# Editing an antibody against a Bacillota 8-oxo-dGTP diphosphatase

The target, 8-oxo-dGTP diphosphatase: MNAAERTVAAVKGVIVNEGKILMVQRSAQDETGAGSWECPGGKIDFGEELEAALVREIREETGITVQVENILYASSFQTDPSRQVVLLTYLCRTQEQDVTLSPEHAHYLWASKEQAKRKMPAAILEDFEKHGVFELREWENE

The starting antibody Fv: VH: QVQLVQSGAELKKPGASVKLSCKASGYDFTKHHISWVKQATGQGLEWIGEINPGSGYTYYNEKFKGRATLTADKSTSTAYMELRSLRSEDSAVYFCAREDGTFDFDIWGTGTTVTVSS VL: DIQMTQSPSSLSASVGDRVTITCKASDHINNLVAWYQQKPGQAPRLLISGASTRATGVPSRFSGSGTGKDYTLTISSLQPEDFATYYCQQDGGDTITFGGGTKVEIK

In silico complex, binder last:
């Protein structure tokens, strides 16, 4: 019986403010991806709407409230031979810049486009390029 | 165990090019960026740029863009910096340094001295 | 580019003295600051990461602090082996930049 294989859904936010996006660095004690920079977000609770889950995860992780705009792309990847993640990446906006990190993250940065390209893991960078995330007008300061 | 071994000193004339090497050992070369840093005699440190050996992406200090080229060879775990159109102001020690996955340089090479004289 | 203004450029102190070196960033860099020690003829050595975290093997007399634009390296009791030049470094901007350095000399 092949009971171990699972597909889980997660949401991530490309959170823009004044021409920058919010990036967070995973804690050194994190079992997977320790020290990696990423966009905030996480798994969806059963019965939870996608955008509500994203707002909740971002608030839990960063203490800020965002407005979810639109989906940018969907992707999938395996974390091990029996677990697949379907990831939905959304554009988000906020007026709040003061971040209070939860324990799973060590540092944060409001990153310019160039900083984001420098800090992102290769897989995320590839997705951003493939889906035109670096071409968004939101990188320009309003 | 973790180390960066840099190539030997170079003597060049103005207008020439130089290509410096930085061989990594003791860790997964593709998991850390490599930066290059210039230090002229008796002077401070100046960042030239970085390369992600896993993806091949490079980023340069604007001052060196167009003259510096960073490359990496995954098969030999070696990073390279080529500096073209050398001037006397390019005389310096050039370090390679490993980023610890964030913004710190936790391992440094011993440096390569480049002398540019007419 | 974010400029790191490091002061003083040099100082003389006695063994046992408390030494304070400061760096001021031209913009907020969100604690993305490192401090390095460099002795003559050697590569820099990482002392402090993330503004306040000592690197492995760094003696407890070295400490870092600061927020926003203002960062400090403190040596609580200077030892003979602490003769060196110290640099701050930021990566809170588009490019990595270093402070101008502080040469610490013993009286």
């Amino acid at each position: 019986m092949n009971a171990a294989e699972r597909t889980v859904a997660a949401v991530k936010g490309v959170i823009v403010n004044e021409g920058k996006i919010l990036m967070v660095q995973r804690s050194a004690q994190d079992e997977t991806g320790a020290g990696s920079w990423e966009c905030p977000g996480g798994k969806i609770d059963f019965g939870e709407e996608l955008e509500a889950a994203l707002v909740r995860e971002i608030r839990e992780e960063t203490g800020i409230t965002v407005q979810v705009e639109n989906i940018l792309y969907a992707s999938s990847f395996q974390t091990d031979p029996s677990r697949q993640v379907v990831l939905l990446t959304y554009l988000c906006r906020t007026q709040e810049q003061d971040v209070t990190l939860s324990p799973e993250h060590a540092h944060y940065l409001w990153a310019s486009k160039e900083q984001a390209k420098r800090k992102m893991p290769a897989a995320i960078l590839e997705d951003f390029e493939k889906h035109g995330v670096f071409e968004l007008r939101e990188w320009e300061n309003e | 165990q973790v180390q960066l071994v840099q190539s030997g000193a170079e003597l060049k004339k103005p207008g020439a090019s130089v290509k410096l090497s930085c061989k990594a050992s003791g860790y997964d070369f593709t998991k850390h960026h490599i930066s290059w840093v210039k230090q002229a005699t008796g002077q401070g440190l100046e960042w030239i740029g970085e390369i992600n050996p896993g993806s091949g992406y490079t980023y340069y200090n604007e001052k060196f863009k167009g003259r510096a080229t960073l490359t990496a060879d995954k098969s030999t775990s070696t990073a390279y910096m080529e500096l073209r159109s050398l001037r006397s102001e390019d005389s310096a020690v050039y370090f390679c340094a490993r980023e610890d996955g964030t913004f710190d340089f936790d391992i440094w090479g011993t440096g390569t001295t480049v002398t540019v004289s007419s | 580019d974010i400029q790191m203004t490091q002061s003083p450029s040099s100082l003389s102190a006695s063994v046992g003295d408390r030494v304070t070196i400061t760096c001021k960033a031209s913009d907020h860099i969100n604690n993305l600051v490192a401090w390095y020690q460099q002795k003559p003829g050697q590569a820099p050595r990482l002392l402090i990461s993330g503004a306040s975290t000592r690197a492995t093997g760094v003696p407890s007399r070295f400490s870092g602090s600061g927020t926003g634009k203002d960062y400090t390296l403190t040596i609580s009791s200077l030892q003979p082996e602490d003769f060196a030049t110290y640099y701050c470094q930021q990566d809170g901007g588009d490019t990595i930049t270093f402070g101008g350095g502080t040469k610490v000399e013993i009286k």

The site combines a helical stretch of the target, from Glu114 to Phe134, with neighboring strands that carry Trp37, His107 and Leu109. HC and LC mark the antibody's heavy and light chains, each numbered sequentially, and residues without either label belong to the target. Every structure and outcome here is a computer prediction, not a measurement.

At the start, HC Glu50 forms a salt bridge with Arg118, and LC Asp91 pairs with Arg118 and Lys119. HC Tyr57 rests on Leu125 and hydrogen-bonds to Glu129, while LC Leu32 lies against Trp37 and Leu109. Each variant is compared with the parent, meaning the best design so far.

1. LC Leu32Pro and LC Gly93Gln change the CDR-L1 leucine on Trp37 and Leu109 and a CDR-L3 glycine whose backbone hydrogen-bonds to Gln115. Under these edits, the interface is predicted to weaken. The variant has no reliable pose to inspect. Proline restricts the backbone and glutamine adds bulk, but neither can be blamed alone.

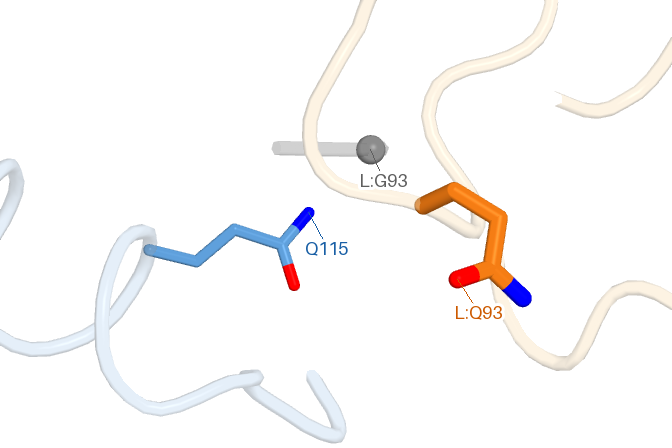
LC Gly93Gln near Gln115, with the old side chain in gray, the new one in orange and target residues in blue. Dashes in these pictures mark polar contacts in a single prediction; the text counts only contacts that most of the models share.

2. LC Asn31Glu alters a CDR-L1 residue with no consistent target contact. Given this edit, the variant is expected to surpass the parent in binding, and it becomes the new parent. The glutamate just grazes His107. An acid may suit that neighbor, though so light a contact hardly explains the gain.

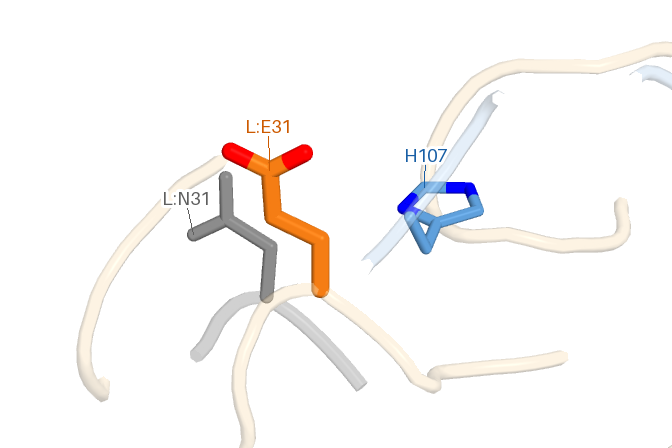
LC Asn31Glu near His107.

3. LC Gly92His puts a ring on a CDR-L3 residue that hydrogen-bonds to Gln115 through its backbone. The predicted outcome, relative to the parent, is a large loss. The model cannot place this antibody with confidence, so the cause is unclear. All we learn is that histidine fares badly here in this particular parent.

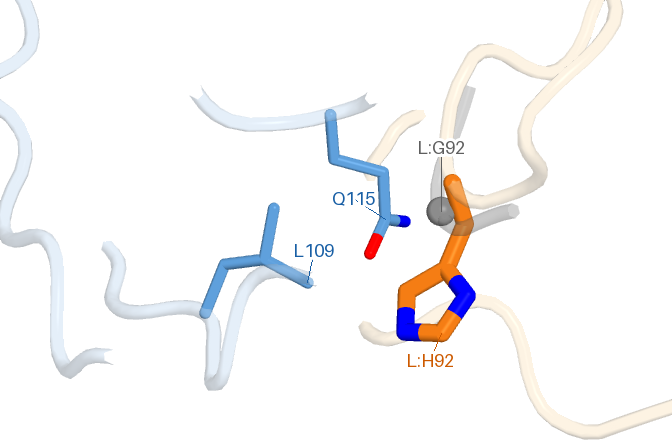
LC Gly92His beside Leu109 and Gln115.

4. HC His33Asn and HC Ser55Leu replace a CDR-H1 histidine lying against Arg118 and a CDR-H2 serine that brushes Leu125. For this variant, predicted binding improves, and both edits carry forward. HC Asn33 keeps only a faint contact with Arg118, while HC Leu55 settles against Leu125 and Glu126. Covering a hydrophobic spot on the helix is a plausible source of the gain, although the edits are not tested separately.

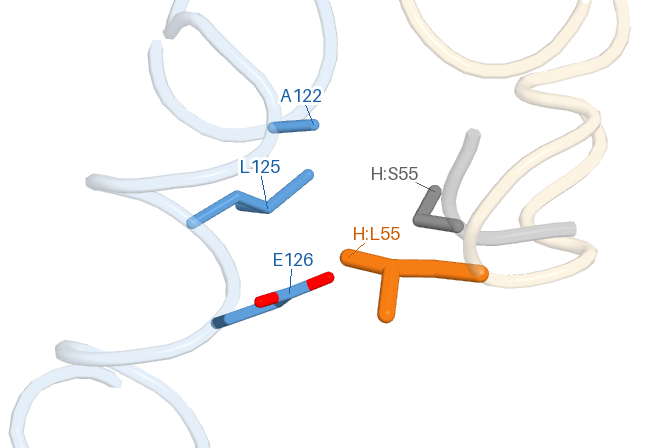
HC Ser55Leu with Ala122, Leu125 and Glu126.

5. HC Tyr57Val comes with LC Gly92Thr. The tyrosine lies on Leu125 and Glu129 and hydrogen-bonds to the latter, while the glycine's backbone bonds to Gln115. The computed verdict is strongly detrimental. HC Val57 has no lasting target contact, and LC Asp94 loses its backbone bond to Arg118. LC Thr92 keeps the Gln115 bond and reaches Leu109. Losing the tyrosine's reach and hydroxyl looks the likelier cause, but the threonine may contribute.

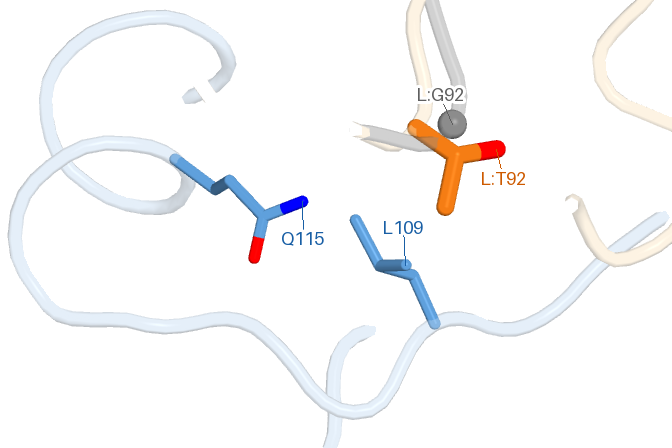
LC Gly92Thr beside Leu109 and Gln115.

6. LC Leu32Tyr enlarges the leucine that now nestles among Trp37, His107 and Leu109. With this edit, the antibody is expected to bind far worse. No trustworthy pose emerges. One inference is that leucine already fills this space, leaving too little room for a rigid ring with a polar tip.

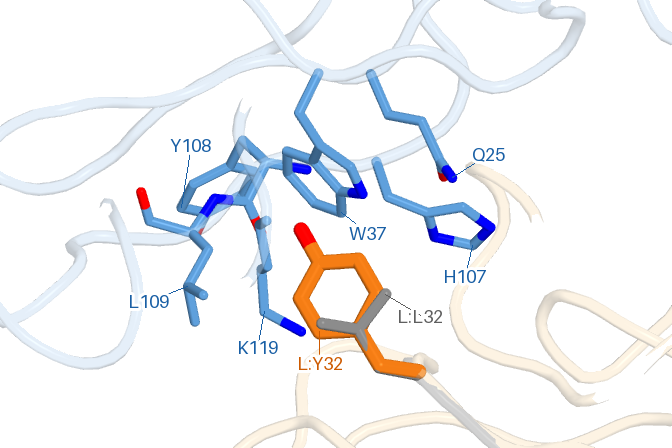
LC Leu32Tyr laid onto the parent's pose, among target residues including Trp37, His107 and Leu109.

7. HC Leu55Ile and LC Gly93Lys change the leucine on Leu125 and Glu126 and the glycine whose backbone bonds to Gln115. Under this pair, the modelled interface becomes weaker. The isoleucine keeps Leu125 but loses Glu126, and the lysine ends up near the like charge of Lys20. Reduced packing, repulsion or both could be responsible.

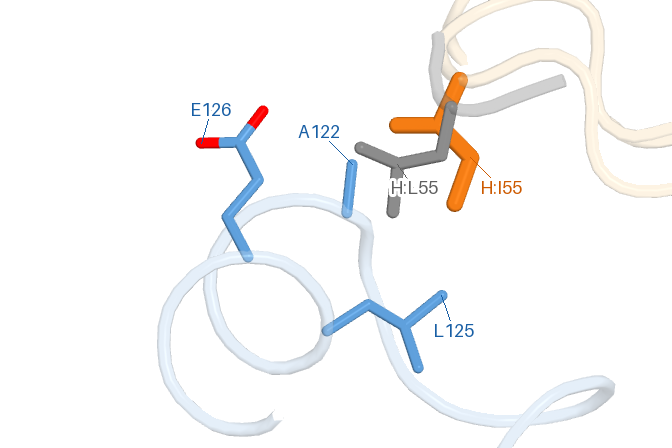
HC Leu55Ile with Ala122, Leu125 and Glu126.

8. HC Phe103Lys swaps a CDR-H3 ring that leans on Arg118 and Lys119 for a flexible, positive side chain. The variant is expected to roughly equal the parent in binding, and the edit is not kept. The lysine still lies against Lys119 and hydrogen-bonds to the backbone of Arg118. That bond may offset the lost ring and the extra charge in a basic patch.

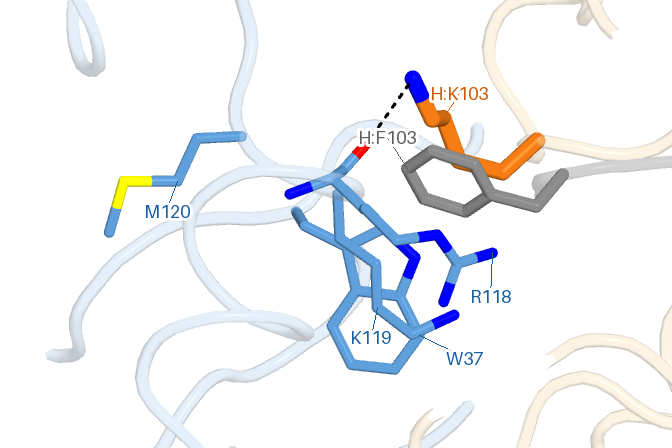
HC Phe103Lys with Trp37, Arg118, Lys119 and Met120.

9. HC Tyr59Arg replaces a CDR-H2 tyrosine resting on Lys117 and Arg118. Against the parent, the predicted binding outcome is a loss. The arginine reaches Glu114 but also sits close to Arg118, and HC Tyr57 no longer packs against Glu129. Repulsion between the arginines may be unsettling the loop.

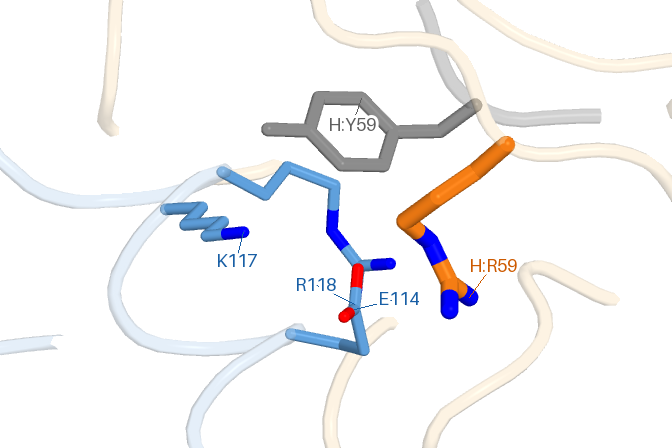
HC Tyr59Arg with Glu114, Lys117 and Arg118.

10. LC Asp91Val removes the CDR-L3 acid that forms salt bridges with Arg118 and Lys119, at a position whose backbone also bonds to Lys119. For this variant, predicted binding deteriorates sharply. The backbone bond survives, and LC Gly93 gains one to Arg118, but the salt bridges are gone. Backbone bonding apparently cannot replace a negative charge beside these basic side chains.

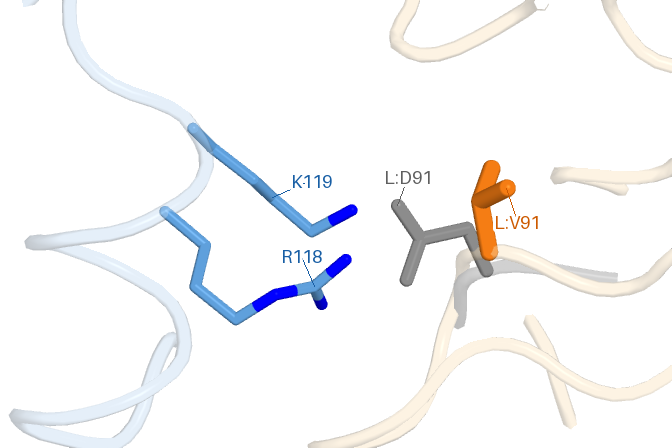
LC Asp91Val beside Arg118 and Lys119.

11. HC Thr58Ala trims a CDR-H2 residue that makes no regular contact with the target. The computed verdict is that the edit is inconsequential, so the parent stays. Alanine does not engage the target either, which suggests that this side chain matters little to the interface.

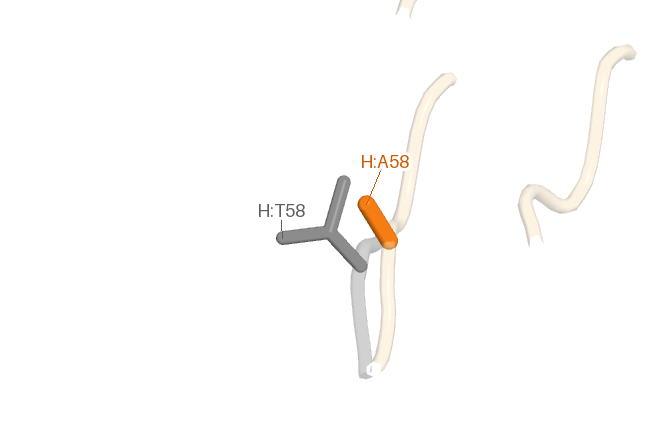
HC Thr58Ala, with no target residue close enough to draw.

12. LC Gly50Glu adds an acidic side chain in CDR-L2, where the glycine's backbone hydrogen-bonds to His107. If the antibody takes this edit, it is predicted to bind worse. The glutamate bonds to Gln25 and lies against His107, but the backbone bond disappears. Glycine may allow a close approach worth more than the new contacts.

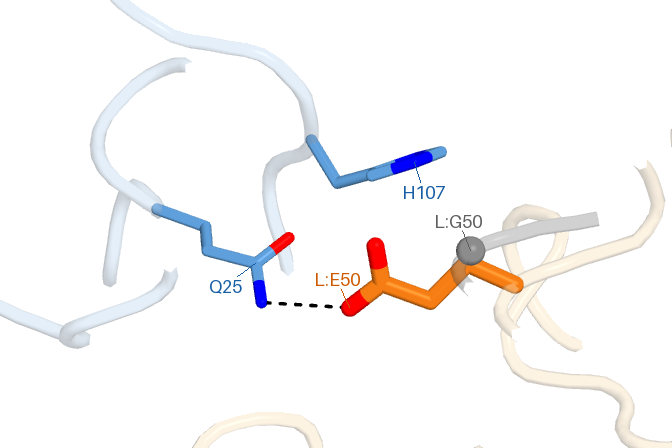
LC Gly50Glu beside Gln25 and His107.

13. HC Tyr59Asn puts a small, neutral amide in place of the tyrosine on Lys117 and Arg118. Under this edit, the interface is predicted to strengthen, and the variant becomes the parent. The asparagine rests on Glu114. Elsewhere, HC Lys31 gains a salt bridge with Glu126, HC Tyr57 reaches Phe134, and HC Thr102 bonds to the backbone of Gly35. The smaller residue may let the heavy chain seat better, without the repulsion that arginine brings.

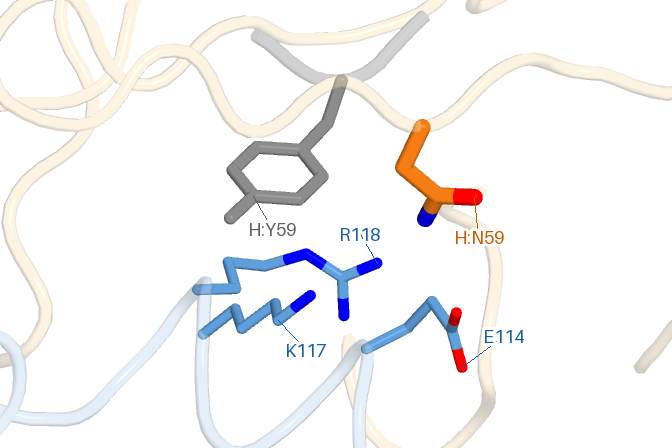
HC Tyr59Asn with Glu114, Lys117 and Arg118.

14. LC Gly92His returns on the current parent, where the glycine's backbone still bonds to Gln115. Given the edit, this variant is expected to outdo the parent in binding, and it is kept. The histidine preserves that bond and lies against Leu109, although LC Asp91 loses its salt bridge with Arg118 and LC Gly93 its bond to Gln115. Since variant 3, the parent has gained HC Asn33, Leu55 and Asn59. These may position the antibody so that the ring fits, so the same edit can deserve a second try.

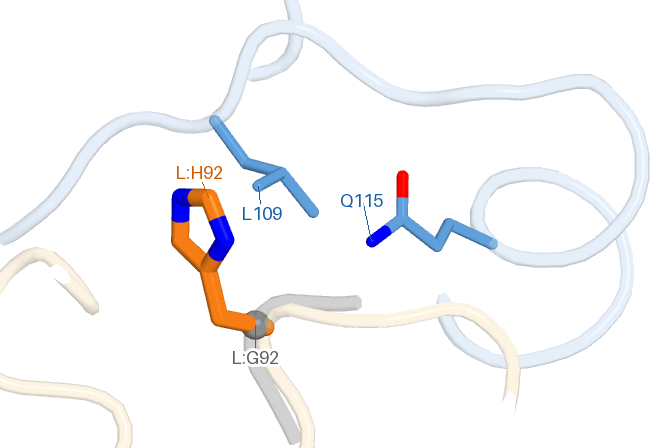
LC Gly92His beside Leu109 and Gln115.

15. HC Phe103His exchanges the ring on Arg118 for a smaller, polar one. The predicted outcome, compared with the parent, is a large loss. The histidine lies against Lys119 and bonds to the backbone of Arg118 and Lys119, and LC Asp91 regains its salt bridge with Arg118. However, HC Lys31 loses its salt bridge with Glu126, HC Tyr57 its packing on Glu129, and HC Asn59 its contact with Glu114. Lysine was tolerated here in an earlier parent, so polarity alone is a poor explanation. The rigid ring's new bonds may instead pull the heavy chain out of position.

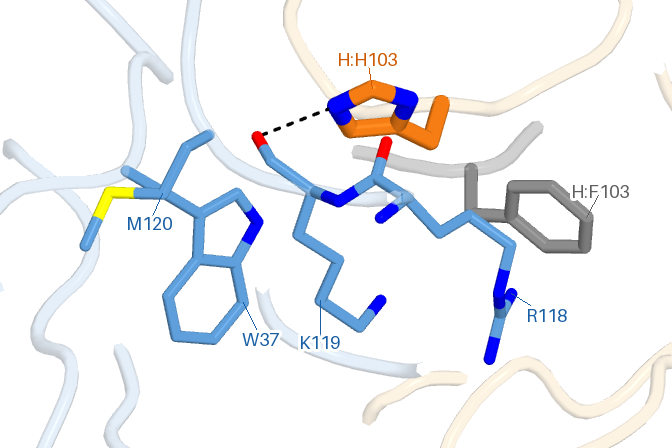
HC Phe103His with Trp37, Arg118, Lys119 and Met120.

The best design is variant 14, which carries HC His33Asn, Ser55Leu and Tyr59Asn with LC Asn31Glu and Gly92His. Its interface is modelled with confidence, and it is predicted to bind far better than the starting antibody.

Its sequences: VH: QVQLVQSGAELKKPGASVKLSCKASGYDFTKHNISWVKQATGQGLEWIGEINPGLGYTNYNEKFKGRATLTADKSTSTAYMELRSLRSEDSAVYFCAREDGTFDFDIWGTGTTVTVSS VL: DIQMTQSPSSLSASVGDRVTITCKASDHINELVAWYQQKPGQAPRLLISGASTRATGVPSRFSGSGTGKDYTLTISSLQPEDFATYYCQQDHGDTITFGGGTKVEIK

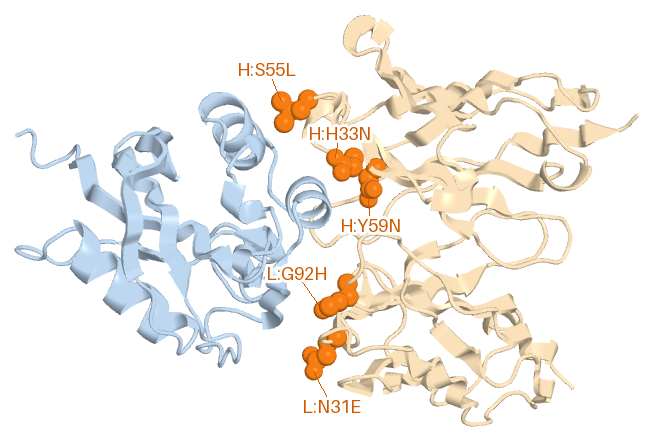
The final complex, with the target in pale blue, the antibody in pale orange and side chains that differ from the start as orange spheres.

For this target, the predictions favor acids facing Arg118 and Lys119. LC Asp91 has the clearest support, while HC Glu50 pairs with Arg118 but is never varied. Along the helices, they favor leucine at HC 55 against Leu125, tyrosine at HC 57 reaching Glu129 and Phe134, and a small, neutral asparagine at HC 59. Phenylalanine at HC 103 rests on Arg118, with lysine about as good in the parent where it is tried.

On the strand side, the preferred residues are leucine at LC 32 among Trp37, His107 and Leu109, glutamate at LC 31, and glycine at LC 50. Histidine at LC 92 is favored only alongside the heavy-chain edits, and glycine remains the safest choice at LC 93. The predictions argue against removing the charge at LC 91, putting a bulky ring at LC 32, or placing arginine at HC 59 or histidine at HC 103. They also warn against gaining local hydrogen bonds at the expense of contacts elsewhere in the interface.